Interviewer: The target is the DUF3303 domain-containing protein from the Terrabacteria group.

Target sequence: MLFHITHRHDESTCPLHDEELGNATFGTVLATLEANVDNVIGAWTDPAGHRVFFVVEASDATQILMGLWPIIPAGTADIVPVLDTAKMLAAREEKLKS

Starting minibinder: GDDDDDDDDDEKRRILTYMLRAAPRMAKLLGDFYERNGGSEEQAERDAEKLRAKFGAKIDAFLDSDGSDDLEEFLLSFAFA

A model of the two together, with the target as the first chain:
């Protein structure tokens, strides 16, 4: 199942002001995410907005939260199940044919 | 030679204080996810308890080790479930 993830923090909680904390958190989050989810499709950063975006394949939200744990203390994570748009449209086409 | 232990201890304390906030936040976010996406409240509570226990056990093990290991190595240990 595909999930779109938005992590958000703010300047007061941002770990990147501290080199050691930044290395321990954002420096490790991709490794922990890859170890806990089925696949990491992509990861992107909006530094000015203190947001990080992920798209992953996972079985449930627990896998995602265990993968994101290094950055969770800084803020929040919005985890949204999503569908591949091309696959959804193809499935809809198949259904309309029957 | 010199007493550099104080700098390492302060750094470990900052990172551990930061990490200790993870478990309750992860549990809250899991509950919020199930409520929004149609999961049962009972399932969310069970999964949140399992998450807290697993995460807390790793933190407790690190605290019992007196934090003598490399902090990066400890953090990477969470990549192996």
């Amino acid at each position: 199942m595909l999930f779109h993830i938005t992590h958000r923090h703010d300047e007061s909680t941002c770990p990147l002001h501290d080199e050691e904390l930044g290395n321990a958190t954002f420096g490790t989050v991709l490794a922990t995410l890859e170890a806990n989810v089925d696949n990491v499709i992509g990861a992107w950063t909006d530094p000015a907005g203190h947001r990080v975006f992920f798209v992953v394949e996972a079985s449930d939200a627990t896998q995602i939260l265990m993968g994101l744990w290094p950055i969770i203390p800084a803020g929040t994570a919005d985890i949204v199940p999503v569908l591949d748009t091309a696959k959804m449209l193809a499935a809809r086409e198949e259904k309309l044919k029957s | 030679g010199d007493d550099d232990d104080d700098d390492d201890d302060d750094e470990k304390r900052r990172i551990l204080t930061y990490m200790l906030r993870a478990a309750p936040r992860m549990a809250k976010l899991l509950g919020d996810f199930y409520e929004r996406n149609g999961g049962s409240e009972e399932q969310a509570e069970r999964d949140a308890e399992k998450l807290r226990a697993k995460f807390g056990a790793k933190i407790d093990a690190f605290l019992d080790s007196d934090g003598s290991d490399d902090l990066e190595e400890f953090l990477l240990s969470f990549a192996f479930a």

Designer: All structures and binding effects here are model predictions, not experimental findings.

Interviewer: The first step changes binder Leu51 to Ala, in helix 2. What happens?

Designer: The edit is predicted to weaken binding. Leu51 rests against target Leu65 and Met66, and with alanine the complex cannot be placed reliably. A methyl group is probably too short to cover that hydrophobic patch.

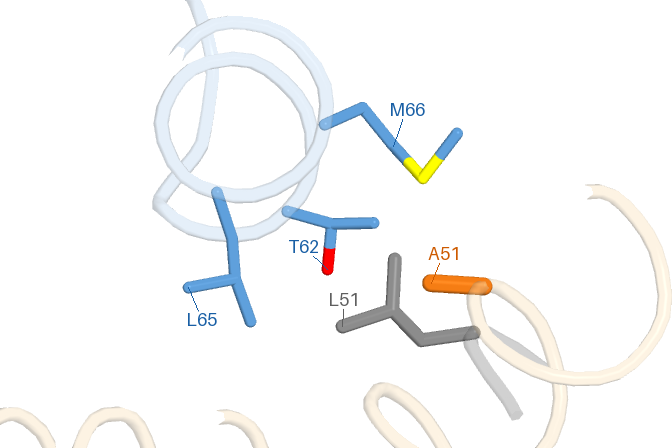
Leu51 to Ala beside target Thr62, Leu65 and Met66, with the old side chain gray, the new one orange and target residues blue. The close-ups each come from a single predicted structure, whose polar contacts are dashed; some don't hold up in repeat predictions, and the text doesn't count them.

Interviewer: What about Leu30 to Val together with Leu76 to Lys?

Designer: The pair is predicted to be neutral, though the modelled pose is uncertain. Originally Leu30 meets target Ala61 and Leu65, and Leu76 meets target Thr28. What the replacements touch is unknown, so the starting design remains the current lead.

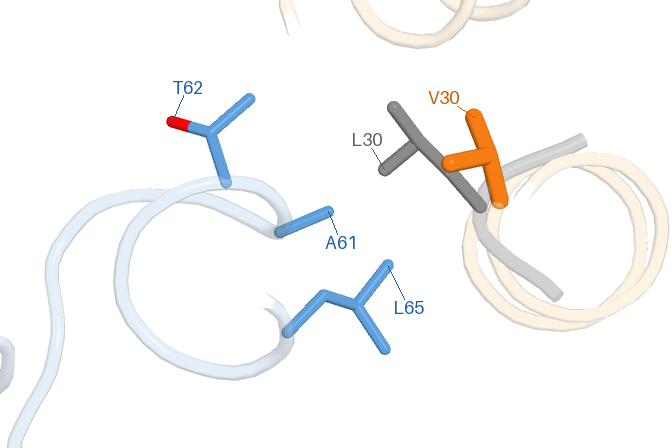
Leu30 to Val near target Ala61, Thr62 and Leu65.

Interviewer: And Arg25 to Pro, in helix 1?

Designer: Computed binding goes down. Arg25 lies against target Ile72 and Pro73 and hydrogen-bonds to the target backbone at Pro73 and Gly75. The variant has no dependable pose, but proline cannot donate those bonds and may also distort the helix.

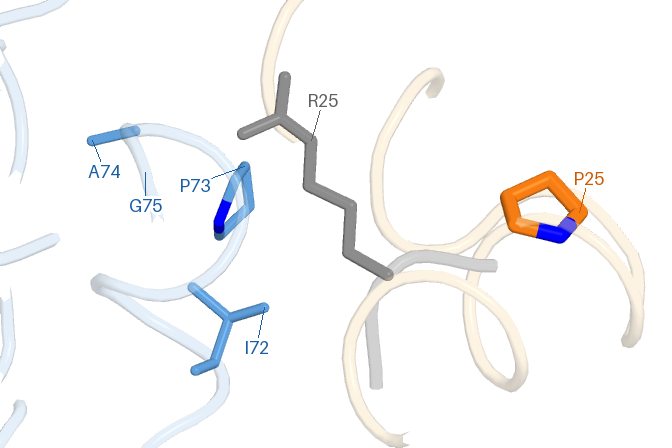
Arg25 to Pro, overlaid on the earlier pose, with target Ile72, Pro73, Ala74 and Gly75.

Interviewer: How does Ile15 to Met fare?

Designer: It is predicted to be tolerated, without gain. Methionine takes over isoleucine's contact with target Leu21, one hydrophobic group standing in for another. Elsewhere, binder Lys54 slips off target Met66.

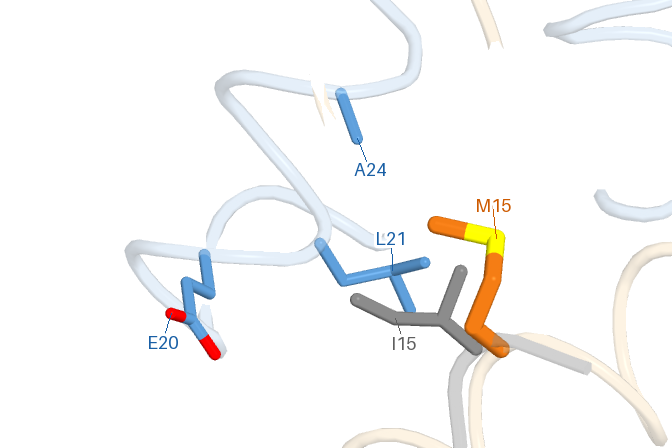
Ile15 to Met near target Glu20, Leu21 and Ala24.

Interviewer: What follows from Met26 to Ile with Leu51 to His?

Designer: Together they are predicted to be damaging. Met26 sits among target Leu65, Met66, Trp69 and Ile72, sharing the first two with Leu51. The variant's placement is unclear. Branched isoleucine may fit poorly, or histidine may be too polar for this greasy surface; the effects cannot be separated.

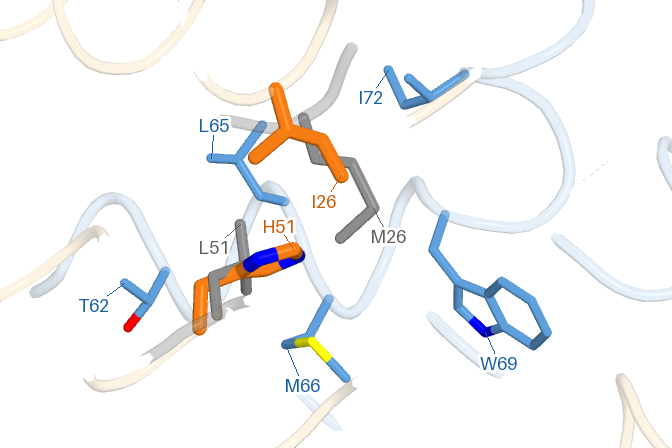
Met26 to Ile and Leu51 to His with target Thr62, Leu65, Met66, Trp69 and Ile72.

Interviewer: And Ile15 to Val?

Designer: Computed binding hardly moves. The shorter valine only grazes target Leu21 and Ala24, and binder Leu76 loses target Thr28. Taken with the methionine result, this suggests position 15 is undemanding about hydrophobic size.

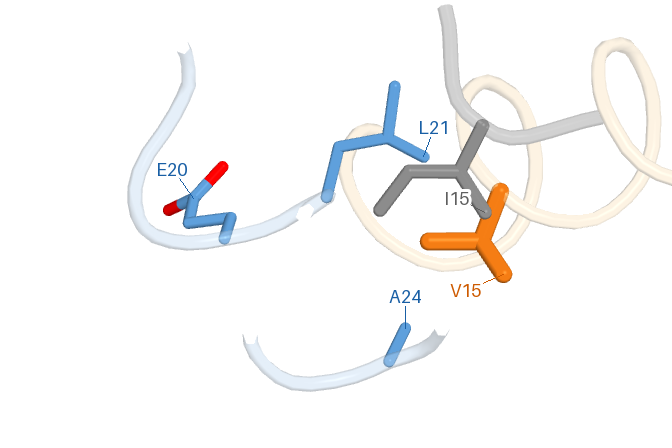
Ile15 to Val near target Glu20, Leu21 and Ala24.

Interviewer: What does Ala22 to Ser do?

Designer: It is predicted to be neutral. Serine keeps alanine's contact with target Pro73, adds target Ile72 and hydrogen-bonds to the backbone of target Trp69. Binder Ile15 and Met19 gain contacts too, but binder Tyr18 loses its bond to the backbone of target Pro70, and binder Lys54 leaves target Met66. Gains and losses may cancel.

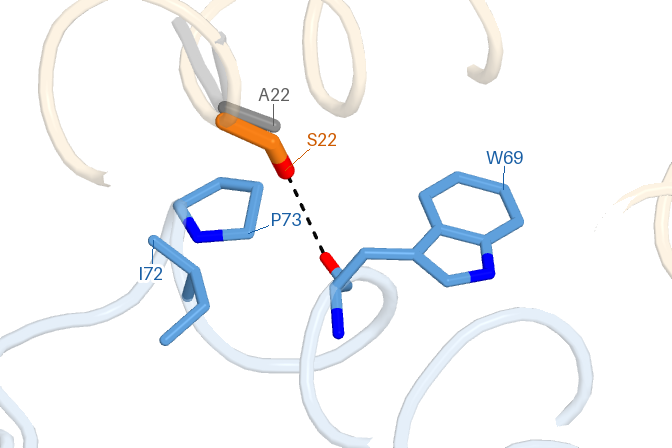
Ala22 to Ser with target Trp69, Ile72 and Pro73.

Interviewer: How about Arg14 to Ile?

Designer: That edit is predicted to be deleterious. Arg14 forms a salt bridge with Asp18 in a target loop, which isoleucine cannot do. With no reliable pose for the variant, it is unclear whether the missing charge or the added hydrophobic group matters.

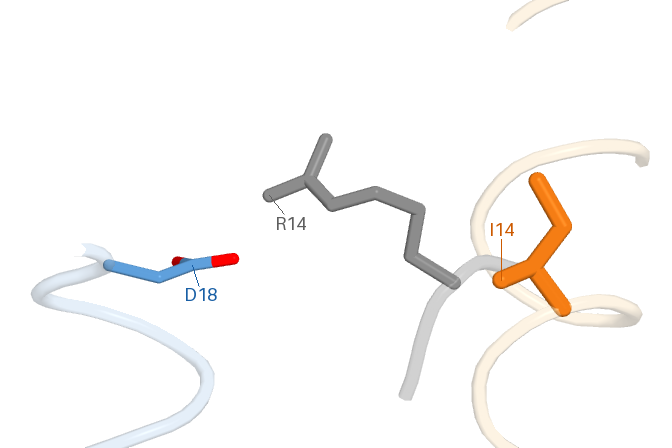
Arg14 to Ile near target Asp18.

Interviewer: And Phe33 to Tyr?

Designer: Predicted binding stays level. Both rings nestle against target Phe3, Ala61, Ile79 and Pro81, a patch drawn mostly from strands. The hydroxyl appears to fit without contributing, and the starting design is still the current lead.

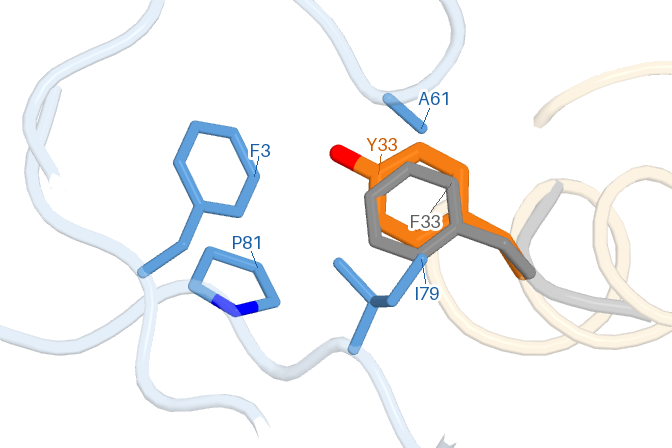
Phe33 to Tyr with target Phe3, Ala61, Ile79 and Pro81.

Interviewer: What happens with Leu75 to Phe, in helix 3?

Designer: It is predicted to strengthen binding, and becomes the current lead. Leucine touches target Ala24 and Trp69; phenylalanine also reaches target Thr25 and Pro70. The broad ring probably fills the space between these target helices better. Binder Tyr18, Leu71 and Glu72 also pick up target Pro15, Leu21 and Asn23, respectively.

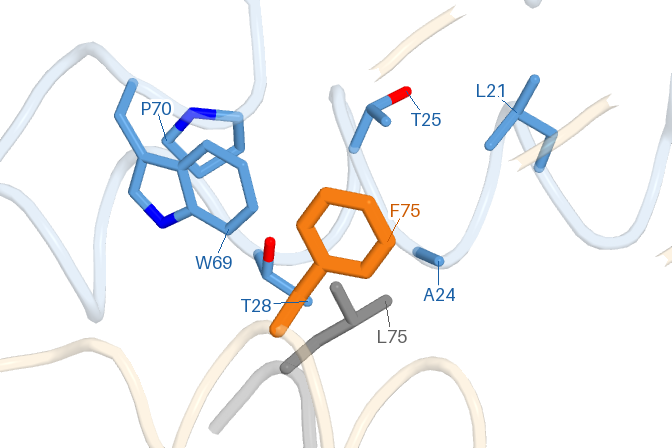
Leu75 to Phe with target Leu21, Ala24, Thr25, Thr28, Trp69 and Pro70.

Interviewer: On that design, what about Phe80 to Ile?

Designer: The edit is predicted to be tolerated but is not kept. Phe80, near the binder's end, touches target Met66, whereas isoleucine finds no consistent partner. That contact seems dispensable.

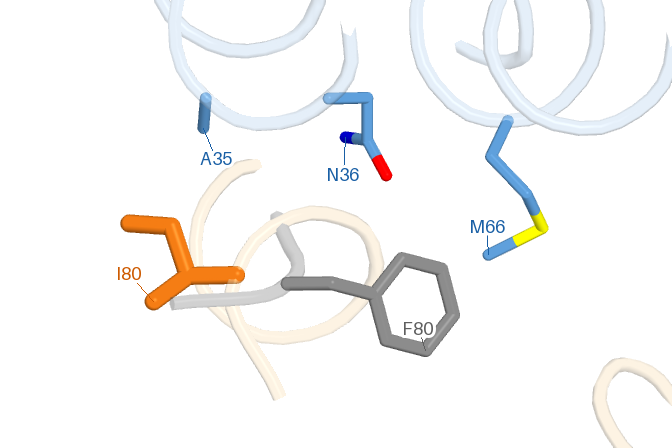
Phe80 to Ile near target Ala35, Asn36 and Met66.

Interviewer: This step combines Glu11 to Arg and Leu29 to Ile. What is the result?

Designer: Computed binding goes up sharply, and both edits enter the current lead. Glu11 sits near the like charge of target Glu20, while arginine forms a salt bridge with it. Ile29 keeps leucine's contacts with target Leu65, Ile72 and Ala77 and adds Thr76 and Ile79 on the target strand. Elsewhere, binder Glu72 gains target Thr28, and binder Arg25 gives up a bond to the backbone of target Ile72. Charge pairing and closer packing could each help, but neither edit is tested alone.

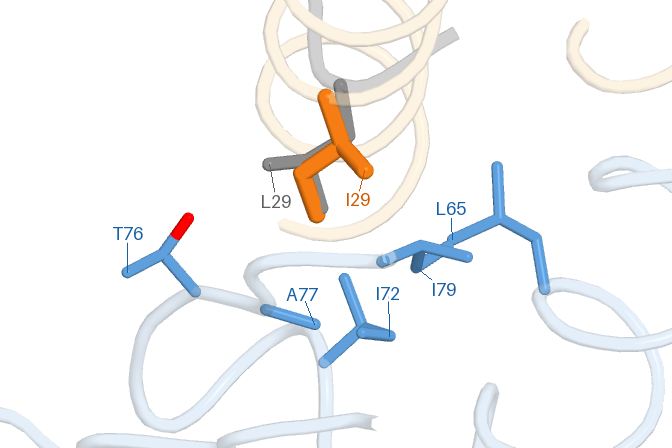
Leu29 to Ile with target Leu65, Ile72, Thr76, Ala77 and Ile79.

Interviewer: And Asp47 to Leu, in helix 2?

Designer: It is predicted to be severely damaging. Aspartate lies against target Thr62, which leucine only brushes. Binder Met19, Leu51 and Lys54 also lose target Trp69, Leu65 and Met66, respectively. Those scattered losses suggest the helices shift, although the contacts do not show why.

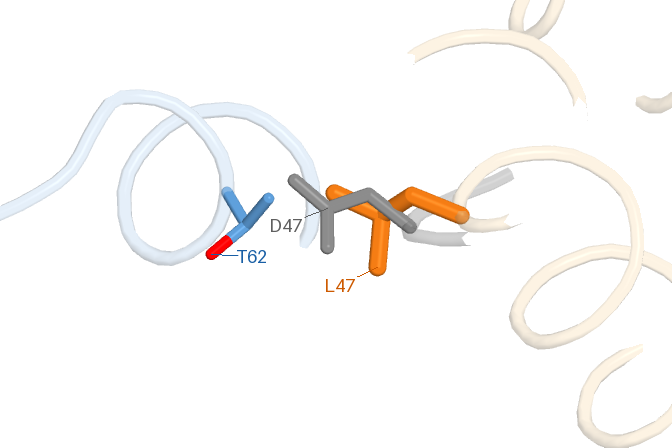
Asp47 to Leu beside target Thr62.

Interviewer: How do Arg21 to Ile and Lys54 to Phe fare together?

Designer: They are predicted to weaken binding. Position 21 still meets target Pro73, and position 54 target Met66, so the greasier side chains find no new partners. Binder Tyr18 loses target Pro15 and Ala74, and binder Arg25 comes off target Pro73. That may outweigh the new polar links from binder Arg14 to target Glu20 and from Arg25 to the backbone of target Ile72. Neither edit can be singled out.

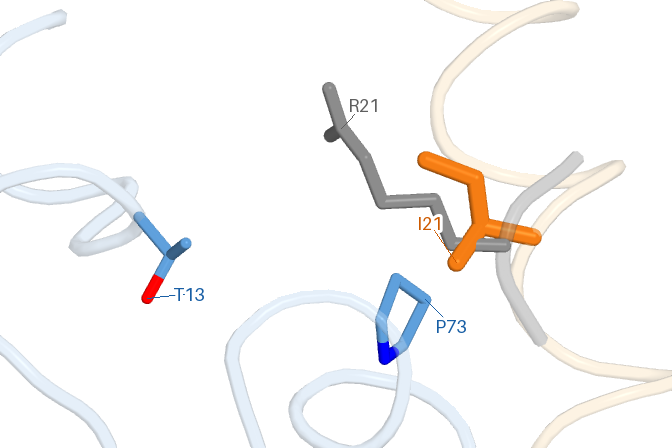
Arg21 to Ile near target Thr13 and Pro73.

Interviewer: What about Arg14 to Thr?

Designer: This is predicted to be neutral. The salt bridge to target Asp18 disappears and threonine makes no lasting contact, so the bridge looks optional here. Isoleucine's earlier penalty may reflect its hydrophobicity, or the absence of Arg11 in that design.

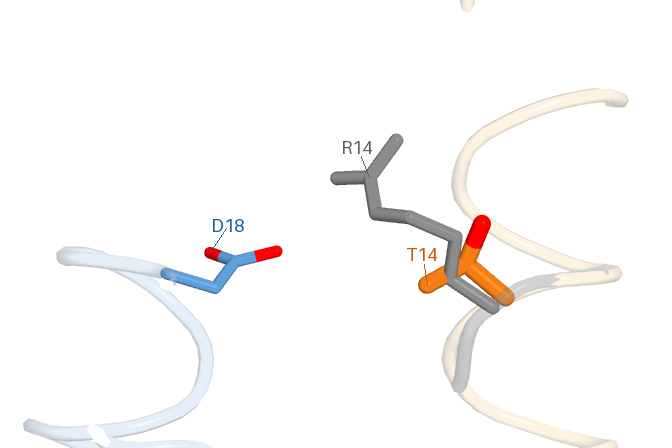
Arg14 to Thr near target Asp18.

Interviewer: And Tyr18 to Thr?

Designer: Computed binding goes down steeply. Tyrosine spans target Pro15, Leu21, Thr25, Pro73 and Ala74 and hydrogen-bonds to the backbone of target Pro70. Of these, threonine keeps only Pro73, and binder Arg21 and Arg25 lose their packing against that proline. Despite its hydroxyl, threonine seems far too short to replace the ring.

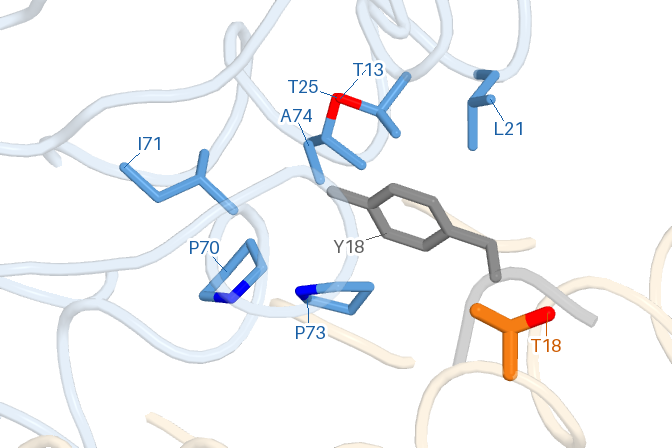
Tyr18 to Thr with target Thr13, Leu21, Thr25, Pro70, Ile71, Pro73 and Ala74.

Interviewer: What comes of Phe55 to Met, in helix 2?

Designer: The edit is predicted to be beneficial and joins the current lead. Both side chains lean on target Trp69, so the contacts do not explain the gain. Flexible methionine may simply settle against the indole ring more comfortably.

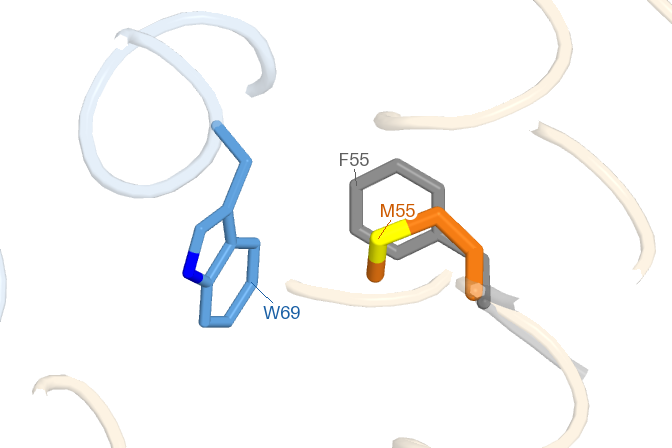
Phe55 to Met beside target Trp69.

Interviewer: And binder Glu72 to Leu, in helix 3?

Designer: It is predicted to be deleterious. Glutamate lies along target Asn23, Ala24 and Thr28, which leucine merely skims, and binder Leu51 loses target Thr62. This fairly polar surface probably suits the longer, polar side chain better.

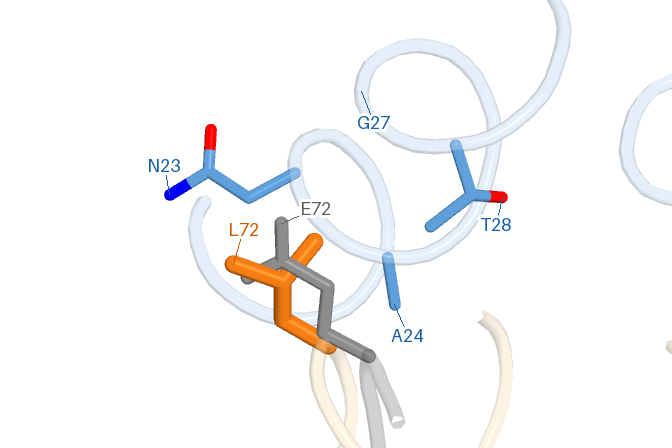
Glu72 to Leu near target Asn23, Ala24, Gly27 and Thr28.

Interviewer: What about Ala79 to Ser?

Designer: Computed binding is essentially unchanged, so the current lead stands. Alanine touches target Thr32, while serine has no stable contact and binder Phe80 gains target Met66. This edge of the interface appears forgiving.

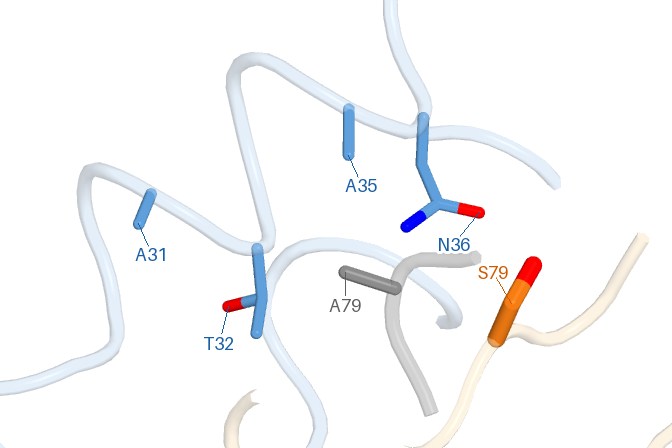
Ala79 to Ser near target Ala31, Thr32, Ala35 and Asn36.

Interviewer: Which design is best overall?

Designer: The one carrying Glu11 to Arg, Leu29 to Ile, Phe55 to Met and Leu75 to Phe. It is predicted to bind far better than the start, with a confidently modelled interface.

Final sequence: GDDDDDDDDDRKRRILTYMLRAAPRMAKILGDFYERNGGSEEQAERDAEKLRAKMGAKIDAFLDSDGSDDLEEFFLSFAFA

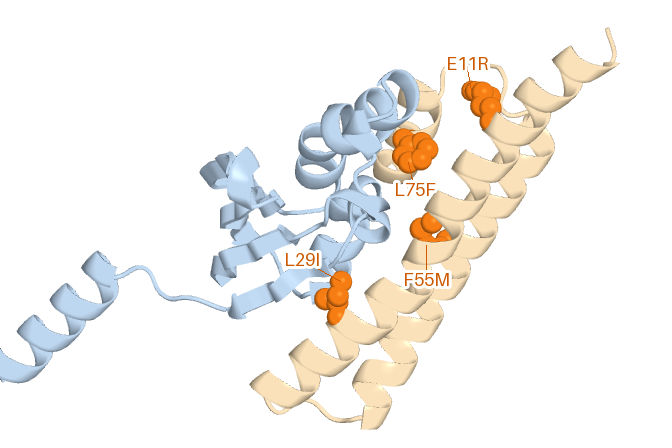
The final complex, with the target pale blue, the binder pale orange and side chains that differ from the start as orange spheres.

Interviewer: So what does this target want from a binder?

Designer: The predictions favor hydrophobic cover for target Leu65, Met66, Trp69 and Ile72. On the binder, that means leucine at 51, methionine at 55 and a broad ring at 75, with Met26 probably worth keeping. Phenylalanine or tyrosine serves at 33, over the target's strands.

Around target Pro70 to Gly75, they favor binder Tyr18 and Arg25, which combine packing with hydrogen bonds to the backbone. Arg11, facing target Glu20, and Ile29, reaching the strand, are favored as a pair. Binder positions 15, 22, 79 and 80 accept the modest changes tried.

They disfavor shrinking binder Tyr18 or Leu51 and putting proline at 25. They also disfavor hydrophobic replacements for charged binder residues: leucine at 47 or 72, isoleucine at 14, or the paired swaps at 21 and 54. The favored binder is hydrophobic where the target is, and keeps polar side chains around that core.